How does a small protein hold on to a surface that is greasy in the middle and acidic around it? The target here is a CDP-alcohol phosphatidyltransferase from Alistipes, possibly only one domain of it. The site offers Phe28, Phe31, Phe38 and Trp75, which favour nonpolar or aromatic partners. Close by stand Glu26, Glu29, Glu72, Glu77 and Glu81, which favour positive charge or hydrogen bonds and disfavour more acid. A binder has to satisfy both at once.

The target's sequence: MYTTAYNQFAKEIAHYITYHCDGVNEGFEIFHDGYIAFVNYEAEYREVRGGDSYCGMWEMASELVSERTTVEAVWDEKGNEYPEIAEALQILLN

The binder is a nanobody, numbered straight along its chain. It starts as: QVQLVESGGGLVQAGGTLKLSCAASGSTSSIKYMAWYRQAPGKQRELVASILSSGSTHYADSVKGRFTISKDNAENTLYLRMNSLKPEDTAVYYCKAFSRYDSRYGSYWGQGTQVTVSS

Backbone model:
Amino acid sequence: MYTTAYNQFAKEIAHYITYHCDGVNEGFEIFHDGYIAFVNYEAEYREVRGGDSYCGMWEMASELVSERTTVEAVWDEKGNEYPEIAEALQILLN
Amino acid sequence: QVQLVESGGGLVQAGGTLKLSCAASGSTSSIKYMAWYRQAPGKQRELVASILSSGSTHYADSVKGRFTISKDNAENTLYLRMNSLKPEDTAVYYCKAFSRYDSRYGSYWGQGTQVTVSS
């Protein structure tokens, strides 16, 4: 598999996750060079108490327990599916 | 399984308005993505508009500002309101759903509804 052809596509997906996902998501679309990736990002957090909270002040913190990015499908704007591109993106995002 | 049935197509004069409907049935709670595509005679099928289960929407540049996609989750029905119709909007319009079924995702398509815009 020639992964450099899809590096920028994968970077756009990762960038979206970093700046636009805040935990469990139902999915999102990323458009790149006439392709559309449907990506699902899931994250599980637990609440932890960061240090001592005293005098009525609570410090609330969340610790990431697990996360999973799944490239569910890649289509083009004609509705054709490209499972080979979905697989390449999945490898790049693991 | 998901079944999709489009309706609301027809003949309309340029500048007119139509509202397309796509009724979804079956395992509809697992639908993550719905979209309208269209295919004009002699052309390849193209995405018109899409909507995620979150409510986020996307439109093709050729229809932005004129078409509105929406979904009624209670009735499991996808809509496309088409304003300011042009002859180049003439096409068969297809409903698409992307849904999880038994640990898998798959695309489901309706049979299409004809829209004809006369000048």

Structures and outcomes alike are computed, so read every effect on binding as a model's forecast, not a measurement. Each step changes the template, the best design so far, and is judged against it.

Is the interaction with the target likely to be reinforced by Tyr105Arg and Ser107Glu? Both residues sit in CDR3. In the template, Tyr105 packs on the target's Glu72, and Ser107 hydrogen-bonds to its Glu81. No, the interaction is likely undermined, and the template stays. The model finds no clear placement for the variant, so new contacts can't be read. Perhaps Glu107 is repelled by Glu81, acid against acid.

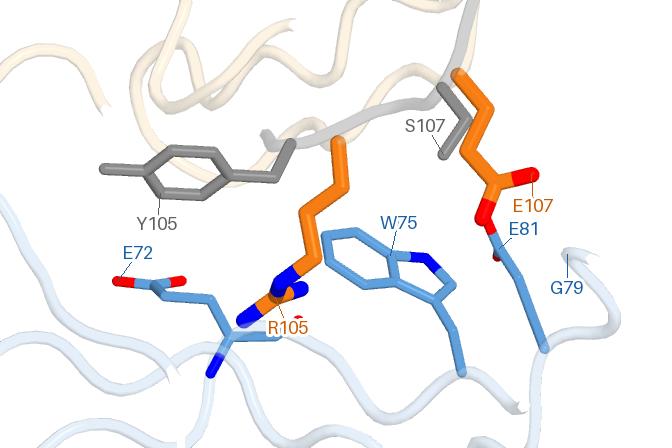
Tyr105Arg and Ser107Glu near the target's Glu72, Trp75, Gly79 and Glu81, laid onto the template's pose, with old side chains gray, new ones orange and target residues blue. Here and below, any dashes link polar atoms that lie close in one sampled model; the text goes by what most predictions agree on, which may be fewer bonds.

In the computational model, do Tyr33Met, His58Phe and Phe98Val tighten or loosen the complex? Tyr33, in CDR1, hydrogen-bonds to the target's Glu29 and packs on Glu29, Phe38 and Trp75. His58, in CDR2, packs on Phe31. Phe98, in CDR3, packs on Phe38, Glu72, Ala73 and Trp75. Together they loosen the modelled complex, and the template is kept. The variant's pose is too uncertain to list contacts. Valine's smaller, non-aromatic side chain may fill the space by Phe38 and Trp75 less well.

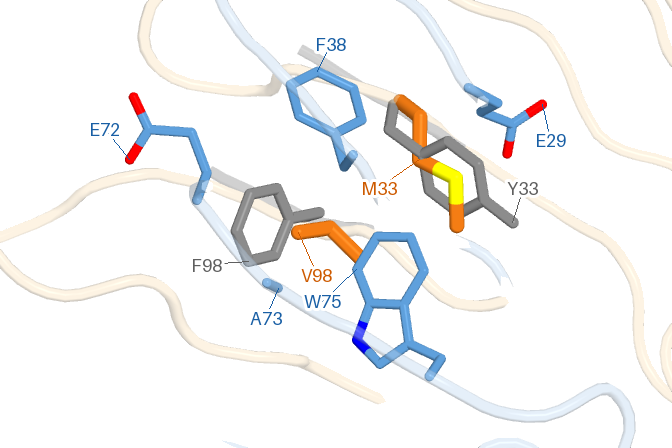
Tyr33Met and Phe98Val near the target's Glu29, Phe38, Glu72, Ala73 and Trp75, laid onto the template's pose.

What verdict would you give Asp102Gly and Gly106Asn? Both are CDR3 positions without a steady contact to the target. One change removes an acid; the other puts a polar side chain where there was none. Unfavourable: predicted binding goes down, and the template holds. With no contacts before and no dependable pose after, the interface doesn't explain why.

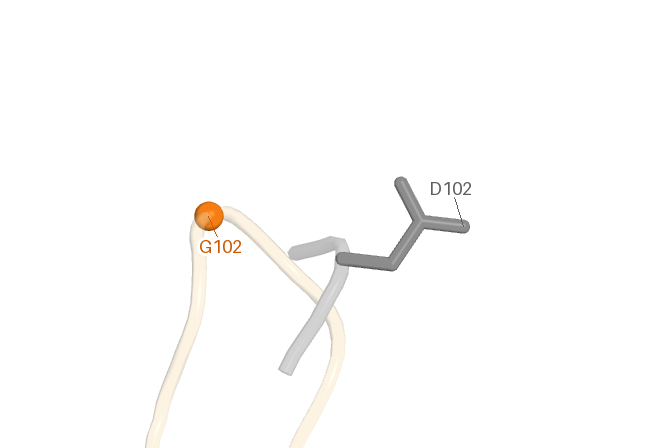
Asp102Gly laid onto the template's pose, with no target residue close enough to be drawn.

Is the interaction likely to be reinforced by Ser53Thr and Phe98Arg? Ser53, in CDR2, hydrogen-bonds to the target's Glu26, and threonine keeps a hydroxyl. Phe98 lies against Phe38, Glu72, Ala73 and Trp75, where arginine would bring a charge. No, it is likely undermined, so the template is unchanged. The model gives no trustworthy pose. Charge placed among nonpolar neighbours is a plausible cost, even with Glu72 nearby.

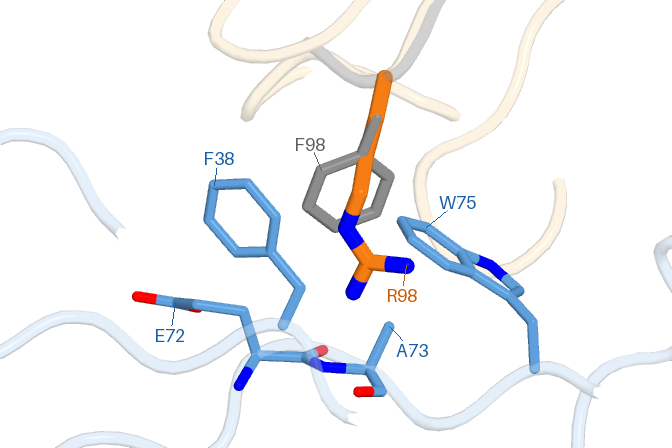
Phe98Arg near the target's Phe38, Glu72, Ala73 and Trp75, laid onto the template's pose.

Do Tyr33Asn, Ser50Ala and Tyr105Thr tighten or loosen the modelled complex? Tyr33 touches Glu29, Phe38 and Trp75 of the target. Ser50, in CDR2, hydrogen-bonds to Glu29, and Tyr105 packs on Glu72. All three replacements are smaller. The complex loosens in the model, and the template remains. Its new arrangement is not resolved with confidence. One likely contributor is Ala50, whose side chain cannot hydrogen-bond to Glu29.

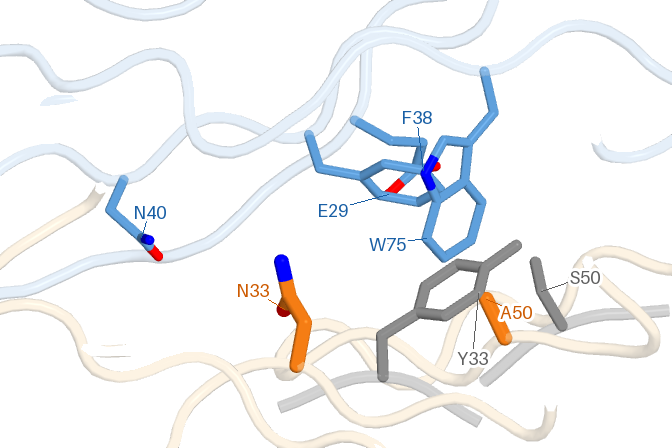
Tyr33Asn and Ser50Ala near the target's Glu29, Phe38, Asn40 and Trp75.

What verdict would you give Ser53Lys and Ser107Asp? The two serines hydrogen-bond to the target's Glu26 and Glu81 respectively. Lysine brings a positive charge towards one acid, while aspartate brings a negative charge towards the other. Unfavourable: binding is predicted to fall, and the template stands. No reliable pose emerges. Repulsion between Asp107 and Glu81 may outweigh whatever Lys53 offers, but the pair was not separated.

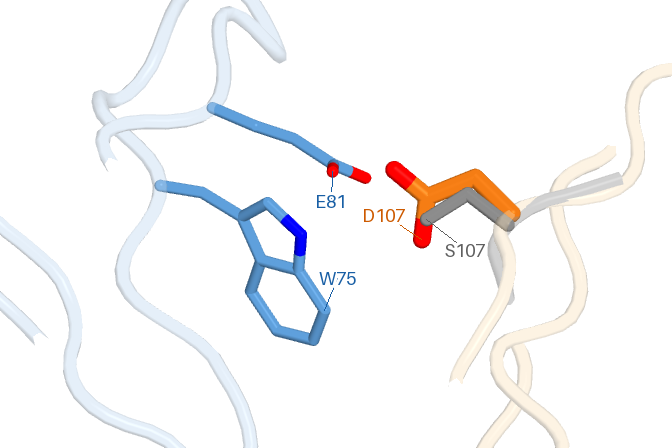
Ser107Asp near the target's Trp75 and Glu81, laid onto the template's pose.

Is the interaction likely to be reinforced by Tyr33Arg, Phe98Leu and Tyr105Trp? Tyr33 hydrogen-bonds to the target's Glu29 and packs on Phe38 and Trp75 as well. Phe98 covers Phe38, Glu72, Ala73 and Trp75; Tyr105 packs on Glu72. No, likely undermined, and the template carries on. The model cannot place this variant clearly. Leu98 stays nonpolar but gives up the aromatic ring, which may matter beside Phe38 and Trp75.

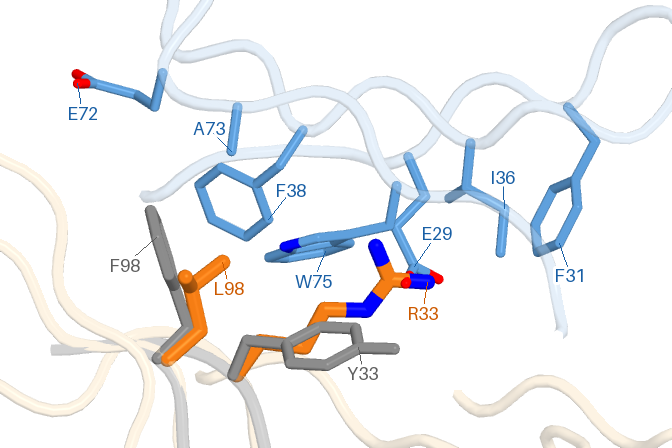
Tyr33Arg and Phe98Leu near the target's Glu29, Phe31, Ile36, Phe38, Glu72, Ala73 and Trp75, laid onto the template's pose.

Do Tyr105Phe and Ser107Ala tighten or loosen the modelled complex? These are gentle changes: each removes just a hydroxyl. Tyr105 packs on the target's Glu72, and Ser107 hydrogen-bonds to Glu81. The model has them loosening the complex, so the template is retained. The resulting pose is unclear. Losing polar groups beside two acids is a reasonable suspect, since Ala107 has no side-chain hydrogen bond to give Glu81.

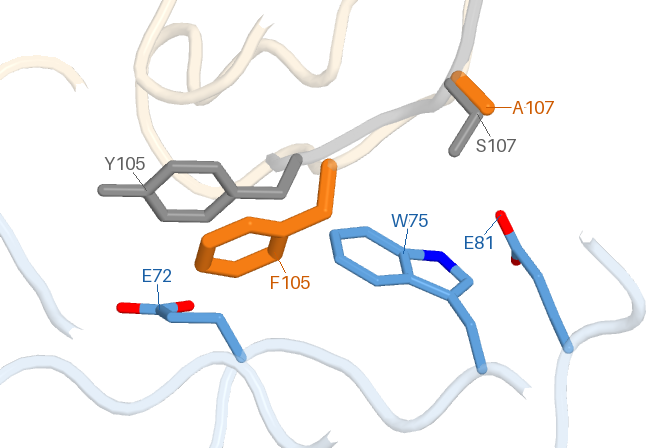
Tyr105Phe and Ser107Ala near the target's Glu72, Trp75 and Glu81, laid onto the template's pose.

What verdict would you give His58Leu and Lys96Leu? His58 packs on the target's Phe31, while Lys96, in CDR3, makes only a marginal contact with Trp75. Both become greasy. Unfavourable: predicted binding drops, and the template is kept. The pose is again not dependable. Both changes give up polarity, and Lys96 also gives up a positive charge, which may be a poor trade at so acidic a site.

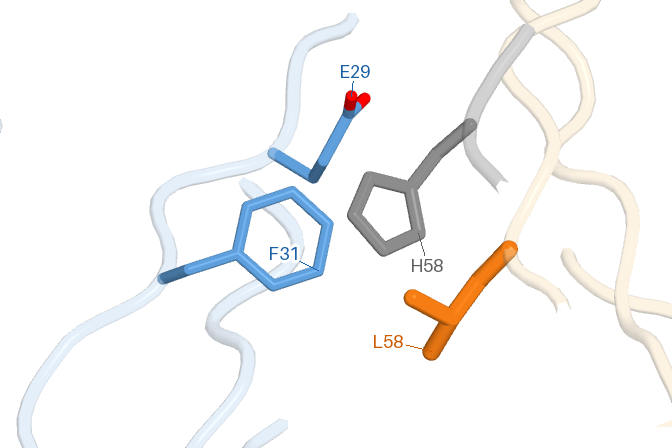
His58Leu near the target's Glu29 and Phe31.

Is the interaction likely to be reinforced by Leu52Ile and Ser53Tyr? Leu52, in CDR2, packs on the target's Phe28, Glu29 and Phe38. Its neighbour Ser53 hydrogen-bonds to Glu26. Yes, it is likely reinforced, and this variant becomes the template. Ile52 now packs on Gly27 and Phe38. Tyr53 packs on the same two residues and hydrogen-bonds to Asn40. Elsewhere, the binder's Lys32 gains a salt bridge with Glu72, while Tyr105 lets go of that residue. Tyrosine's mix of aromatic ring and hydroxyl probably suits this mixed surface, though the two changes were made together.

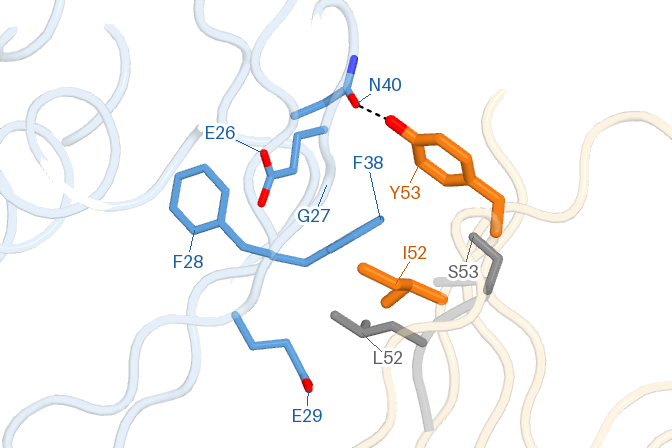
Leu52Ile and Ser53Tyr near the target's Glu26, Gly27, Phe28, Glu29, Phe38 and Asn40.

Do Tyr33Ser and Arg100Phe tighten or loosen the modelled complex? Tyr33 still hydrogen-bonds to the target's Glu29 and packs on Glu29, Phe38 and Trp75. Arg100, in CDR3, forms a salt bridge with Glu72. A large ring disappears at one position and a charge at the other. The complex tightens, by a wide margin in the model, and the template now carries both changes. Ser33 keeps the hydrogen bond to Glu29 and packs on Phe38; Phe100 packs on Glu72. Ile52 trades Gly27 for Glu29, Tyr53 loses its hydrogen bond to Asn40, and Lys96 leaves Trp75. The contacts don't explain so large a gain, though the smaller Ser33 may ease crowding.

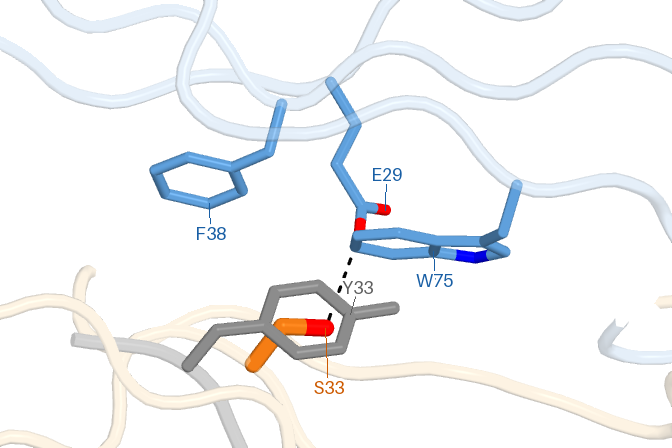
Tyr33Ser near the target's Glu29, Phe38 and Trp75.

What verdict would you give Ser50Gly and Ser107Thr? Ser50 hydrogen-bonds to the target's Glu29, and Ser107 to Glu81. Strongly unfavourable: predicted binding falls far, and the template stays. The binder also settles in a different pose. There Gly50 has no steady contact, while Thr107 hydrogen-bonds to Glu72 through both its backbone and its side chain, the latter also reaching Glu72's backbone. Those new bonds evidently don't compensate in the model; the lost hydroxyl at 50 may be part of the cost.

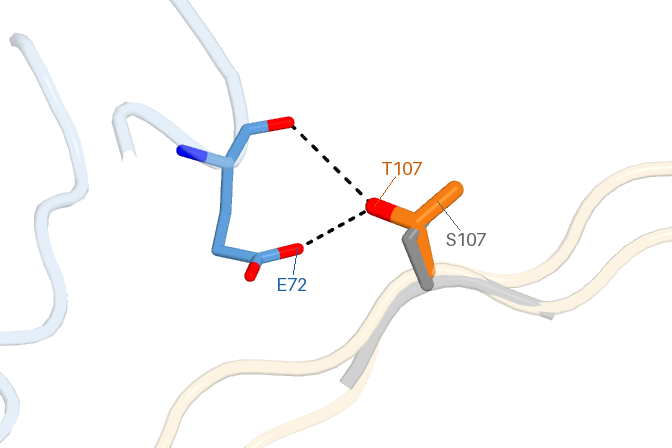
Ser107Thr near the target's Glu72, with the old binder laid onto the new pose.

Is the interaction likely to be reinforced by Ser33Trp and Ile52Tyr? Ser33 hydrogen-bonds to the target's Glu29 and packs on Phe38, and Ile52 packs on the same two residues. Two aromatic side chains would replace two smaller ones. No, likely undermined, and heavily; the template does not move. No clear pose results. Too much bulk in a space that small residues already fill is the likeliest reading.

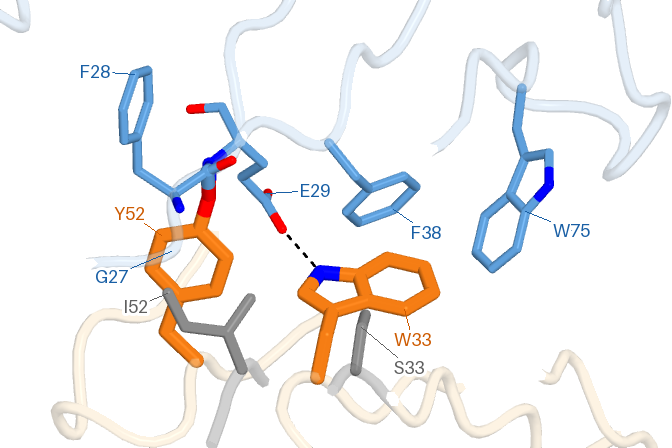
Ser33Trp and Ile52Tyr near the target's Gly27, Phe28, Glu29, Phe38 and Trp75.

Do Ser33Tyr, Phe98Leu and Asp102Gly tighten or loosen the modelled complex? The first restores the starting residue at 33, where serine now meets the target's Glu29 and Phe38. Phe98 packs on Phe38, Glu72, Ala73 and Trp75, and Asp102 has no steady contact. The complex loosens greatly in the model, and the template is retained. The pose can't be trusted in detail. Bulk returning at 33 may contribute, but three changes share the result.

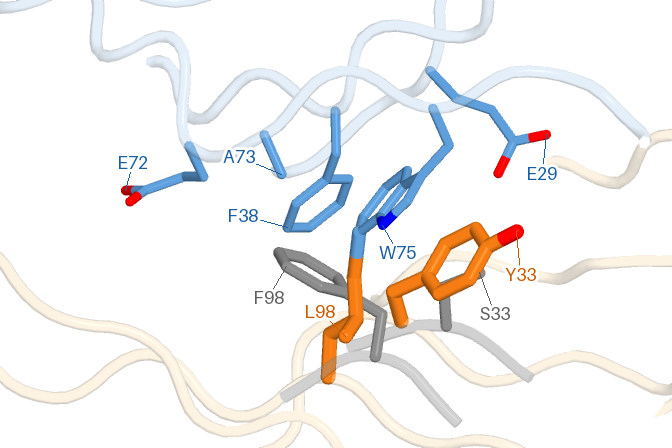
Ser33Tyr and Phe98Leu near the target's Glu29, Phe38, Glu72, Ala73 and Trp75.

What verdict would you give Ile52Met, Phe98Val and Phe100Trp? Ile52 packs on the target's Glu29 and Phe38. Phe98 spans Phe38, Glu72, Ala73 and Trp75, and Phe100 packs on Glu72. Unfavourable: binding is predicted to go down sharply, and the template holds. Its pose is left unresolved. Valine again offers less surface than phenylalanine at 98, a likely but unproven share of the loss.

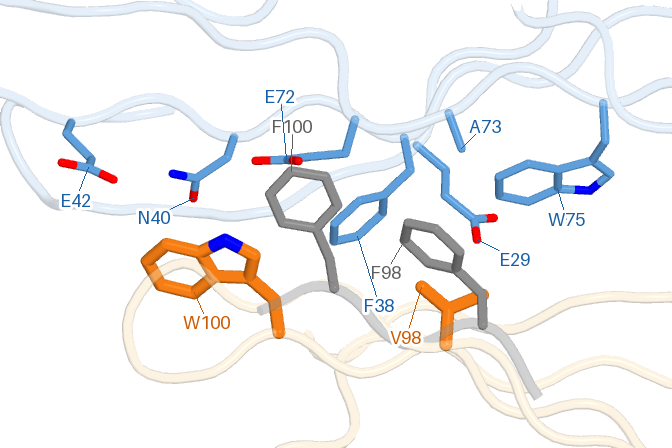
Phe98Val and Phe100Trp near the target's Glu29, Phe38, Asn40, Glu42, Glu72, Ala73 and Trp75.

Is the interaction likely to be reinforced by Lys32Arg, Tyr101Asp and Ser107Asn? Lys32, in CDR1, packs on the target's Phe38 and forms a salt bridge with Glu72. Tyr101 has no steady contact, and Ser107 hydrogen-bonds to Glu81. Yes, likely reinforced, and all three changes enter the template. Arg32 keeps both of lysine's contacts and adds a hydrogen bond to Asn40. Asp101 still touches nothing steadily, and Asn107 packs on Glu81 instead of hydrogen-bonding. Elsewhere, Tyr37 gains a hydrogen bond to the backbone of Asp76 and packing on Glu77, and Tyr105 packs on Ala73. Arginine's capacity for several polar contacts at once may help here.

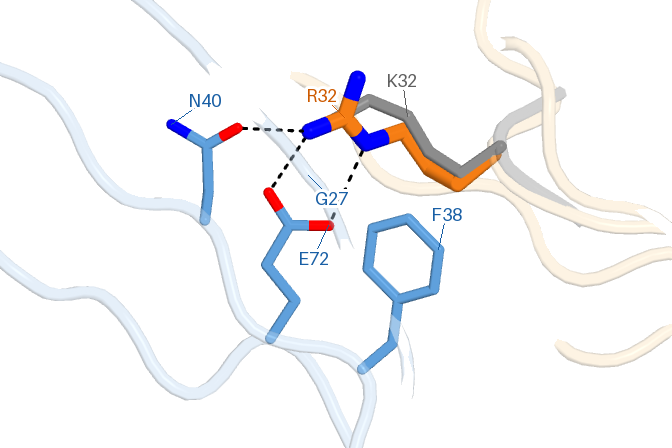
Lys32Arg near the target's Gly27, Phe38, Asn40 and Glu72.

Do Arg32Gln, Phe98Leu and Tyr105Glu tighten or loosen the modelled complex? Arg32 packs on the target's Phe38, hydrogen-bonds to Asn40 and pairs with Glu72. Phe98 packs on Phe38, Glu72, Ala73 and Trp75, and Tyr105 on Ala73. The complex loosens by a wide margin in the model, leaving the template as it was. No confident new contacts can be given. The charge balance probably suffers: Gln32 cannot form a salt bridge, and Glu105 adds acid to an acidic site.

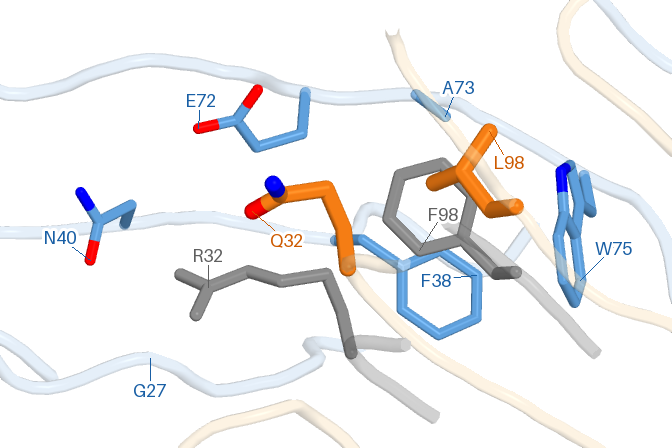
Arg32Gln and Phe98Leu near the target's Gly27, Phe38, Asn40, Glu72, Ala73 and Trp75.

The best design overall is therefore the template from the step with Lys32Arg, Tyr101Asp and Ser107Asn, predicted to bind far better than the start: QVQLVESGGGLVQAGGTLKLSCAASGSTSSIRSMAWYRQAPGKQRELVASIIYSGSTHYADSVKGRFTISKDNAENTLYLRMNSLKPEDTAVYYCKAFSFDDSRYGNYWGQGTQVTVSS

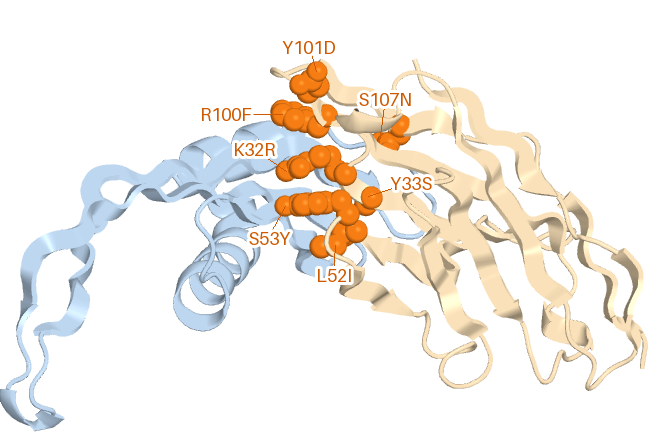
The whole final complex, with the target pale blue, the binder pale orange and the side chains that differ from the start shown as orange spheres.

So what does this target want from a binder? The predictions favor a positive charge at 32, where arginine meets Glu72, Asn40 and Phe38. They favor a small hydroxyl residue at 33, beside Glu29 and Phe38; larger side chains there appear only in weaker variants. Position 50 seems to need its serine, which hydrogen-bonds to Glu29. Isoleucine at 52 and tyrosine at 53 work as a pair against Phe38 and its neighbours, though their shares are unknown.

In CDR3, phenylalanine at 98 looks central, covering Phe38, Ala73 and Trp75: every variant that replaces it ranks lower, always alongside other changes. Phenylalanine at 100 and asparagine at 107 belong to improved designs, but neither was tested alone. Tyrosine at 105 is best left in place. The framework matters too, with Tyr37, Gln44, Arg45, Leu47 and Trp109 holding the edge from Phe31 to Gly79.

What to avoid, on these predictions, is acid at 105 or 107, charge at 98, and bulk at 33. Since most changes arrived in groups, these are leanings to test one at a time, not settled rules.